User: What chemical problem does this site on the acyl carrier protein from Actinomadura pose for a 90-residue minibinder?

Target: MNTDIDLMVAQIVEEVAGAPRDEVTPEKHLMQDLDVDSLGVVEIGAAIFDRFDVEIDDDELKDIRTVGDVTELIRRRVTARAATS

Starting binder: MGKHMKMVVEIREYLAKIKSGEDIEKSIKSAIEGIKSLVDEIEKEKDEELKKFAKSVARSAINRLKKLKKKKGEEDEGEEELDELYKRAQ

The predicted pose of the binder on its target:
């Protein structure tokens, strides 16, 4: 069962890079497999802020490689936010 | 949001205008000016790993702009300046 995070990230990657959302799976490399360039990584970060209210700074963006890296970052931030509320 | 990321959002908006066919020549000039501003700010960046990432973003923006220029029949508009900016972003 896909989580809301997994689905929303797949939608974001489809919007940014044009990759069909059913191809956007955790093991896929954003640049190598889904044709996301470095500008596209920043665009994904901006969309994540819009969708999840999760701010990803340039330091974090530079280390993102796979779709799974994105979903893990979001999941950690959402989990941390819930733990402190 | 970092200053580089805000500049990138502005560049993206002009790229979208070019792609849609809106004010193509003016949007190309604006995108080039935005990329120049980004490269200028990258050169001030002291964190070398962040600088490398930001340079890669600038190169991606240049590559997208060159593709759009060619597709819209504006291949010569600002090409020399983009080549210079690309070298600065290496």
């Amino acid at each position: 069962m896909n989580t809301d995070i997994d689905l929303m990230v797949a939608q974001i990657v489809e919007e940014v890079a044009g990759a069909p959302r059913d191809e956007v799976t955790p093991e896929k490399h954003l640049m190598q497999d889904l044709d996301v360039d470095s500008l596209g990584v920043v665009e994904i970060g901006a969309a994540i802020f819009d969708r999840f209210d999760v701010e990803i700074d340039d330091d974090e963006l530079k280390d993102i490689r796979t779709v799974g890296d994105v979903t893990e970052l979001i999941r950690r931030r959402v989990t941390a936010r819930a733990a402190t509320s | 949001m970092g200053k580089h990321m805000k500049m990138v959002v502005e560049i993206r908006e002009y790229l979208a205008k070019i792609k849609s066919g809106e004010d193509i020549e003016k949007s190309i000039k604006s995108a080039i000016e935005g990329i120049k501003s980004l490269v200028d700010e990258i050169e001030k960046e002291k964190d070398e790993e962040l600088k490398k990432f930001a340079k890669s973003v600038a190169r991606s923006a240049i590559n997208r702009l060159k593709k759009l220029k060619k597709k819209k029949g504006e291949e010569d508009e600002g090409e020399e300046e983009l080549d210079e900016l690309y070298k600065r972003a290496q």

Advisor: The site mixes oily and acidic groups. The target's Leu39, Val41, Val42 and Leu61 offer nonpolar surface, with Asp37, Glu43, Asp58, Asp59 and a positive Lys62 around them. A binder has to cover the former while accommodating charges that are costly to strip of water. The starting design approaches mainly with its first and third helices. Every structure and outcome here is computed, and no binding has been measured.

User: The starting design is our reference. What does R12L do in the opening trial?

Advisor: It gives a predicted gain. In the binder's first helix, Arg12 lies against the target's Glu43 without forming a salt bridge. Leu12 keeps that contact and also reaches the target's Leu39. A compact nonpolar side chain probably suits this spot better than a long charged one that is not paired. R12L enters the reference.

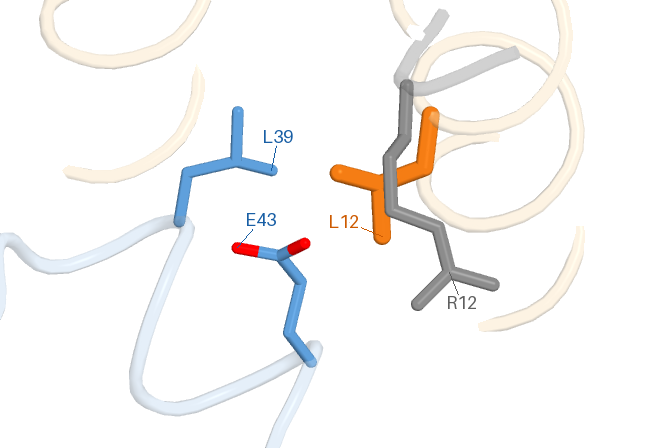
R12L beside the target's Leu39 and Glu43, with the old side chain gray, the new one orange and target residues blue. Here and below, any dashes link polar atoms that lie close in one sampled model; the text counts only contacts that most of the models share.

User: What about L12A together with E49Q?

Advisor: The predicted effect is neutral. Ala12 loses the target's Leu39 and only grazes Glu43. In the third helix, Gln49 still rests on the target's Lys62 but cannot make the salt bridge that Glu49 does. Meanwhile the binder's Phe53 picks up the target's Val41. That might offset the losses, or the lost contacts may matter little. The reference stays as it is.

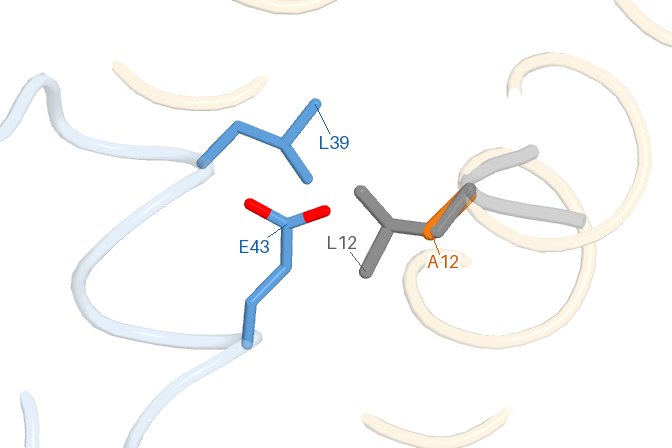
L12A with the target's Leu39 and Glu43.

User: How does the pair V57L and S60E fare?

Advisor: It brings a predicted loss. Both sit in the third helix. Leu57 touches the same target residues as Val57, namely Ser38, Leu39 and Val42. Glu60 gives up the hydrogen bond from Ser60 to the target's Ser38 backbone and puts a negative charge near Asp37. The binder's Met5 also slips off the target's Val42. A charge with no compensating hydrogen bond is a plausible cause, though the bulkier leucine may contribute. Neither replacement is kept.

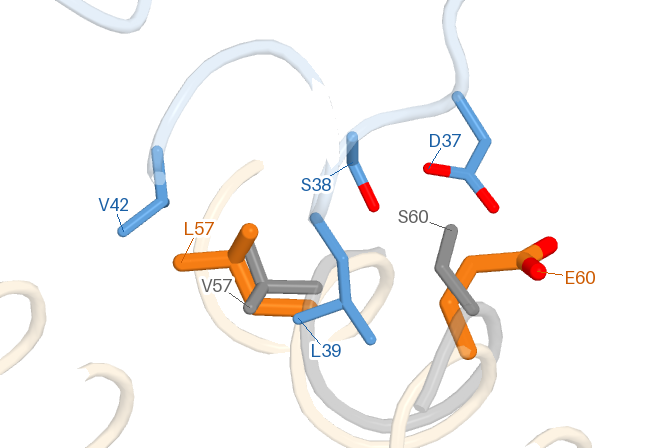
V57L and S60E near the target's Asp37, Ser38, Leu39 and Val42.

User: And H4K with S60D?

Advisor: Here the predicted effect is positive. His4, in the first helix, hardly reaches the target's Asp58, whereas Lys4 forms a salt bridge with it. Asp60 sits near the like charge of the target's Asp37, but it hydrogen-bonds to the backbone of both Ser38 and Leu39, where serine bonds only to Ser38. The binder's Phe53 also gains contact with Ser38.

The target's Ser38 and Leu39 begin a helix, where exposed backbone NH groups welcome a carboxylate. Aspartate may have the reach for this while the longer glutamate does not. The trial cannot divide the credit between the replacements, and both join the reference.

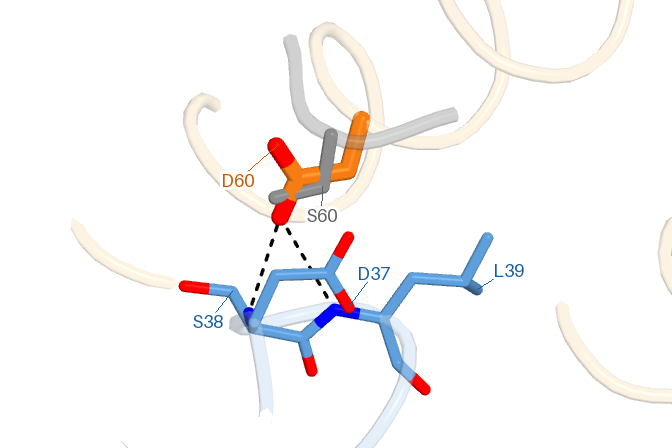
S60D with the target's Asp37, Ser38 and Leu39.

User: What happens with S20N?

Advisor: The prediction is essentially unchanged. Neither serine nor asparagine at this first-helix position makes lasting contact with the target, so a swap between small polar residues has little to act on. The reference keeps Ser20.

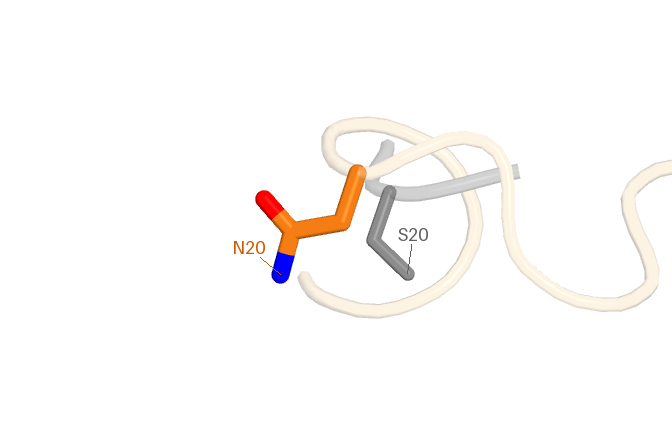
S20N, with no target residue near enough to draw.

User: Suppose the trial combines M1P and F53W?

Advisor: There is no clear predicted gain or loss. Met1, in the binder's opening loop, touches the target's Phe49 and makes a backbone hydrogen bond to Glu55, while Pro1 merely brushes Glu55. Phe53, in the third helix, lies across the target's Ser38, Val41, Val42, Leu61 and Lys62. Trp53 holds on to Val42, Leu61 and Lys62 and trades the others for Asp58, and the binder's Glu49 leaves Lys62. The larger ring seems to cover enough of the same surface. The reference is retained.

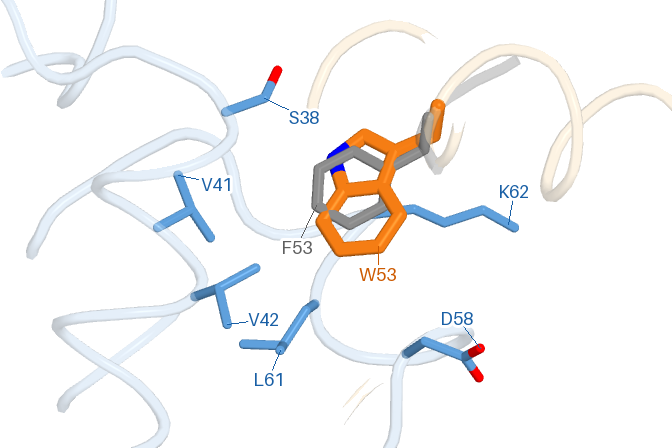
F53W among the target's Ser38, Val41, Val42, Asp58, Leu61 and Lys62.

User: What comes of F53Y and R64Y?

Advisor: A large predicted loss. Tyr53 keeps only the target's Leu61 and Lys62, letting go of Ser38 and both valines. Farther along the third helix, Arg64 forms salt bridges with the target's Asp37 and Glu43, and Tyr64 loses these while still touching Leu39. A new contact between the binder's Ala61 and that leucine does not rescue the design. The hydroxyl at 53 may fit poorly on a nonpolar patch, and the missing charge at 64 may be costly too. Both replacements are dropped.

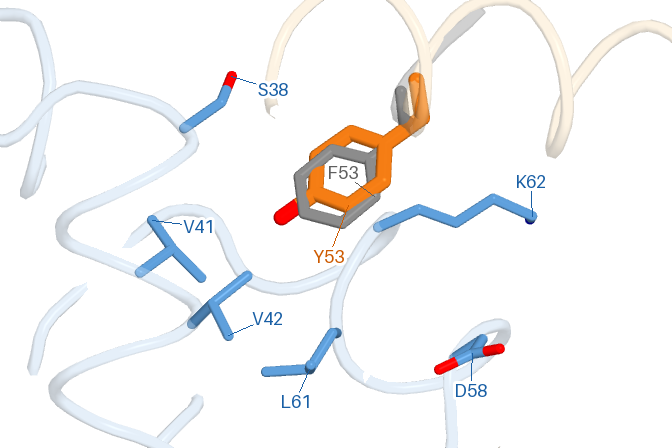
F53Y with the target's Ser38, Val41, Val42, Asp58, Leu61 and Lys62.

User: How about V8I with F53N?

Advisor: The predicted effect is strongly negative. Ile8, in the first helix, rests on the target's Val42 just as Val8 does. Asn53, however, abandons the patch under the phenyl ring and barely reaches Lys62. The binder's Leu50 also loses the target's Asp58, and Asp60 loses its bond to the Leu39 backbone. The contacts point to the small polar residue at 53 as the likelier cause, although it is not tested alone. The reference stands.

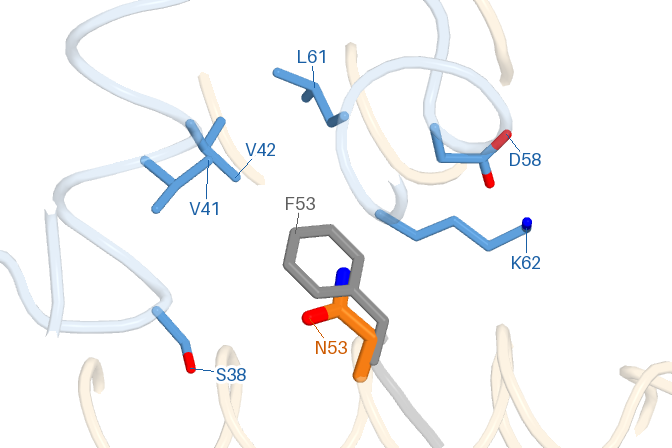
F53N with the target's Ser38, Val41, Val42, Asp58, Leu61 and Lys62.

User: What does L12F do by itself?

Advisor: It produces a predicted loss. Phe12 stays against the target's Glu43 but loses the Leu39 contact that leucine makes. Since alanine also loses that contact, in a trial with a neutral result, the explanation may lie more in fitting a rigid, bulky ring beside the glutamate. Leu12 remains.

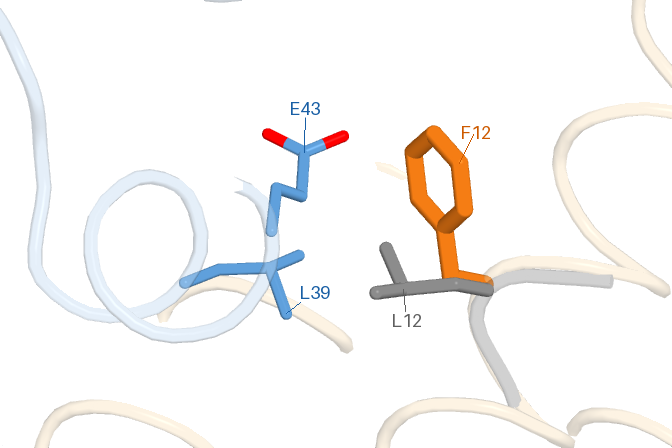
L12F beside the target's Leu39 and Glu43.

User: And L12F accompanied by M1I?

Advisor: This too is a predicted loss. Now Phe12 touches the target's Leu39 and misses Glu43. Ile1 gives up the methionine's contacts with the target's Phe49 and Glu55 and just skims Asp58. Neighboring binder contacts rearrange: Gly2 bonds to Asp58 and Val9 meets Val42 and Glu43, while Met5 leaves Leu61, Val8 leaves Val42 and Leu50 leaves Lys62. Phenylalanine at 12 is enough for a loss alone, so the role of Ile1 is unclear. Neither is adopted.

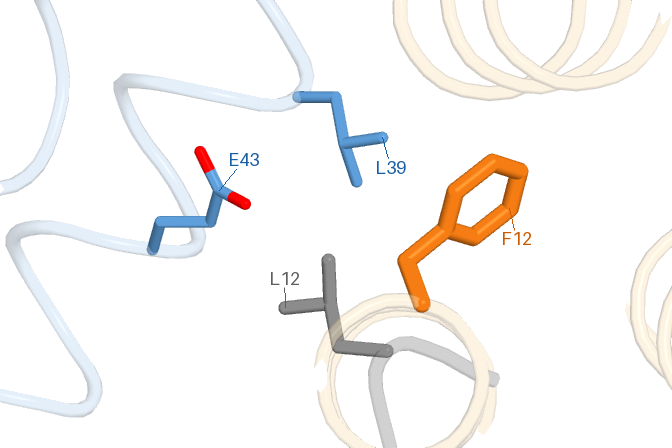
L12F, in the trial that includes M1I, with the target's Leu39 and Glu43.

User: What is the result of F53H plus R64H?

Advisor: The design suffers a large predicted loss. His53 touches only the target's Lys62. His64 keeps Leu39 and hydrogen-bonds to Asp37, but the arginine's salt bridges are gone, as is the bond from the binder's Asp60 to the Leu39 backbone. Histidine is smaller and more polar than phenylalanine and, unlike arginine, mostly uncharged, so it probably does neither job well. Nothing carries forward.

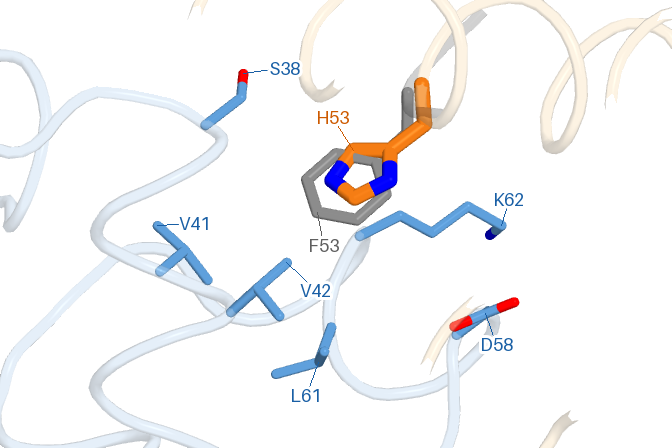
F53H with the target's Ser38, Val41, Val42, Asp58, Leu61 and Lys62.

User: Where do F53D and D60G leave the design?

Advisor: Well behind the reference, with a large predicted loss. Asp53 forms a salt bridge with the target's Lys62 but gives up the rest of the ring's contacts. Gly60 has no side chain to hydrogen-bond to the target's Ser38 and Leu39 backbone, and glycine tends to weaken a helix. Evidently the new ion pair, even with the repulsion from Asp37 removed, does not pay for these combined losses. Both are set aside.

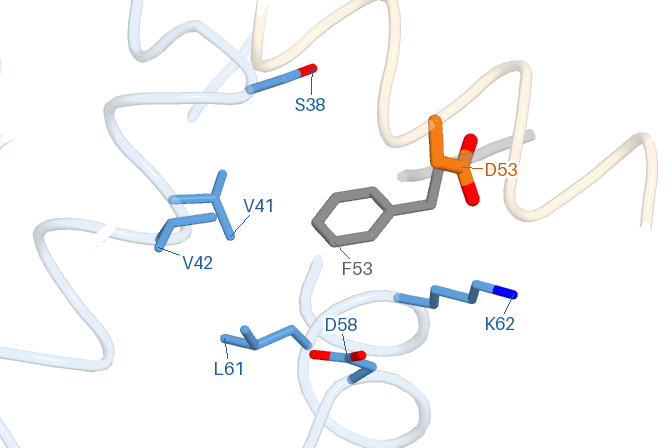
F53D with the target's Ser38, Val41, Val42, Asp58, Leu61 and Lys62.

User: What about L12W with F53M?

Advisor: Its predicted effect is heavily negative. Trp12 spreads over the target's Val16 and Gly40 as well as Leu39 and Glu43, while Met53 retains only Leu61 and Lys62. The binder's Val57 comes off Val42, and Asp60 loses the Leu39 backbone while gaining a bond to Ser38. The bulky tryptophan may shift the binder, or flexible methionine may be a poor substitute for a flat ring. Wider contact at one position does not ensure a better design, and the reference is unchanged.

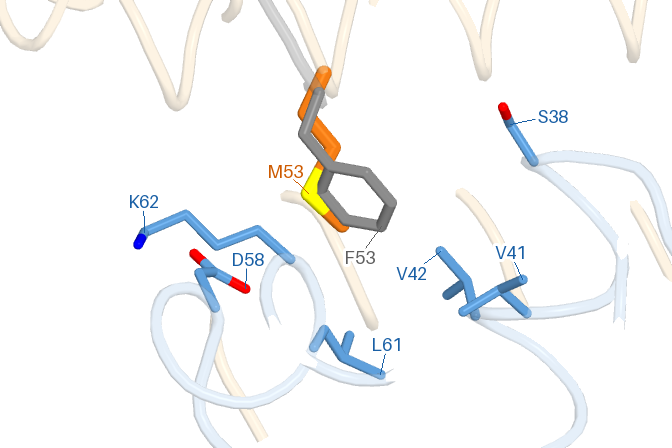
F53M with the target's Ser38, Val41, Val42, Asp58, Leu61 and Lys62.

User: How does F53W do alone?

Advisor: The predicted effect is about nil. Trp53 again covers the target's Val42, Leu61 and Lys62 and exchanges Ser38 and Val41 for Asp58, while the binder's Glu49 loses Lys62. This shows tryptophan to be tolerated in the model, and suggests that M1P has little effect in the earlier pairing. Phe53 stays.

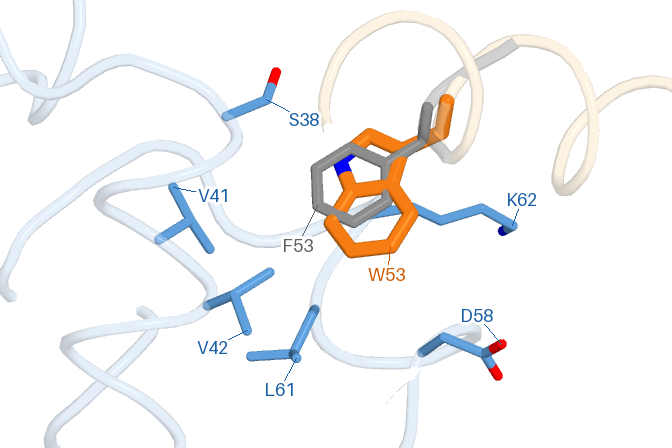
F53W alone, with the target's Ser38, Val41, Val42, Asp58, Leu61 and Lys62.

User: What follows from V8A and E48L?

Advisor: A predicted gain. Val8 rests on the target's Val42, whereas Ala8 only brushes it and Leu39. Position 48, in the third helix, has no persistent target contact as glutamate or leucine. Elsewhere, the binder's Met1 gains the target's Gly45 and Leu61 and a backbone-to-backbone hydrogen bond with Ile56, although Phe53 loses Ser38 and Val42, and Asp60 loses the Leu39 backbone.

The smaller alanine may let the start of the chain settle against the target, or Leu48 may act through the binder's own fold. The contacts do not settle which. Both replacements enter the reference.

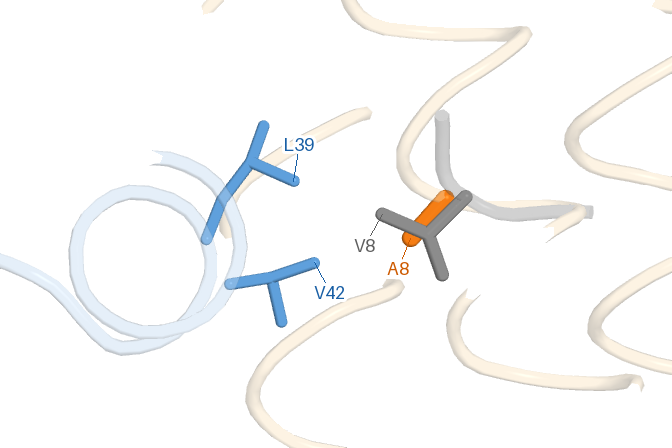
V8A near the target's Leu39 and Val42.

User: And M1F with D60N?

Advisor: That pair gives a large predicted loss. Phe1 covers the target's Gly45, Ala46 and Leu61 as methionine does and also touches Ile56, but its backbone hydrogen bond moves from Ile56 to Glu55. Asn60 removes the like charge near the target's Asp37 and still bonds to Ser38, though the backbone bond made by aspartate is gone. The binder's Met5 loses Val42, while Phe53, Ser56 and Val57 make new contacts with Ser38. A neutral amide may suit the start of the target helix less well, or the ring may unsettle the binder's opening loop. Neither is kept.

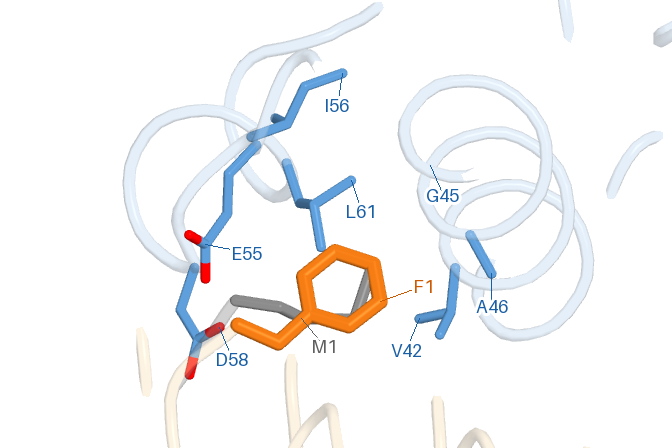
M1F with the target's Val42, Gly45, Ala46, Glu55, Ile56, Asp58 and Leu61.

User: Which design is best overall?

Advisor: The one carrying H4K, V8A, R12L, E48L and S60D. It shows a large predicted gain over the start, and its interface is modelled with confidence.

Final binder: MGKKMKMAVEILEYLAKIKSGEDIEKSIKSAIEGIKSLVDEIEKEKDLELKKFAKSVARDAINRLKKLKKKKGEEDEGEEELDELYKRAQ

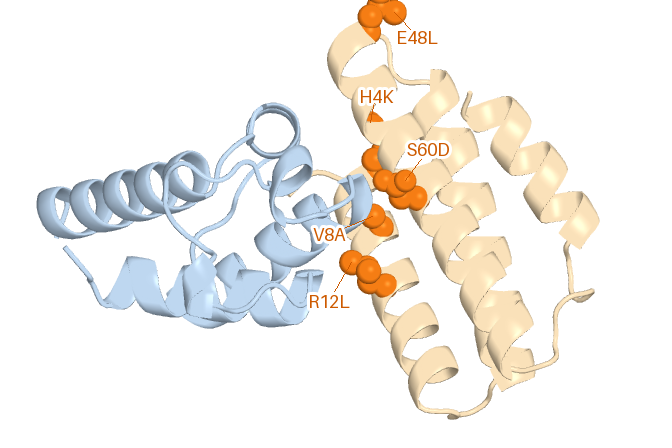
The final complex, with the target pale blue, the binder pale orange and side chains that differ from the start as orange spheres.

User: So what does this target want from a binder?

Advisor: The predictions favor a nonpolar center, with the binder's Met5, Phe53 and Val57 together covering the target's Leu39, Val41, Val42 and Leu61. Position 53 does best with phenylalanine or tryptophan. Every other residue tried there comes with a large predicted loss, though always alongside another replacement. At 12, leucine is favored over arginine or phenylalanine, and alanine appears tolerated. Alanine at 8, paired with Leu48, accompanies closer contact between Met1 and the target.

At the polar edge, the predictions favor Asp60 bonding to the target's Ser38 backbone, with Ser56 also bonding to Ser38 and Arg64 bridging Asp37 and Glu43. Lys4 arrives with a predicted gain, but its salt bridge is absent from the final interface, so its role is uncertain. The changes to avoid, judging mostly from paired replacements, are small or polar residues at 53, bulky rings at 12, glutamate, glycine or asparagine at 60, and loss of the positive charge at 64.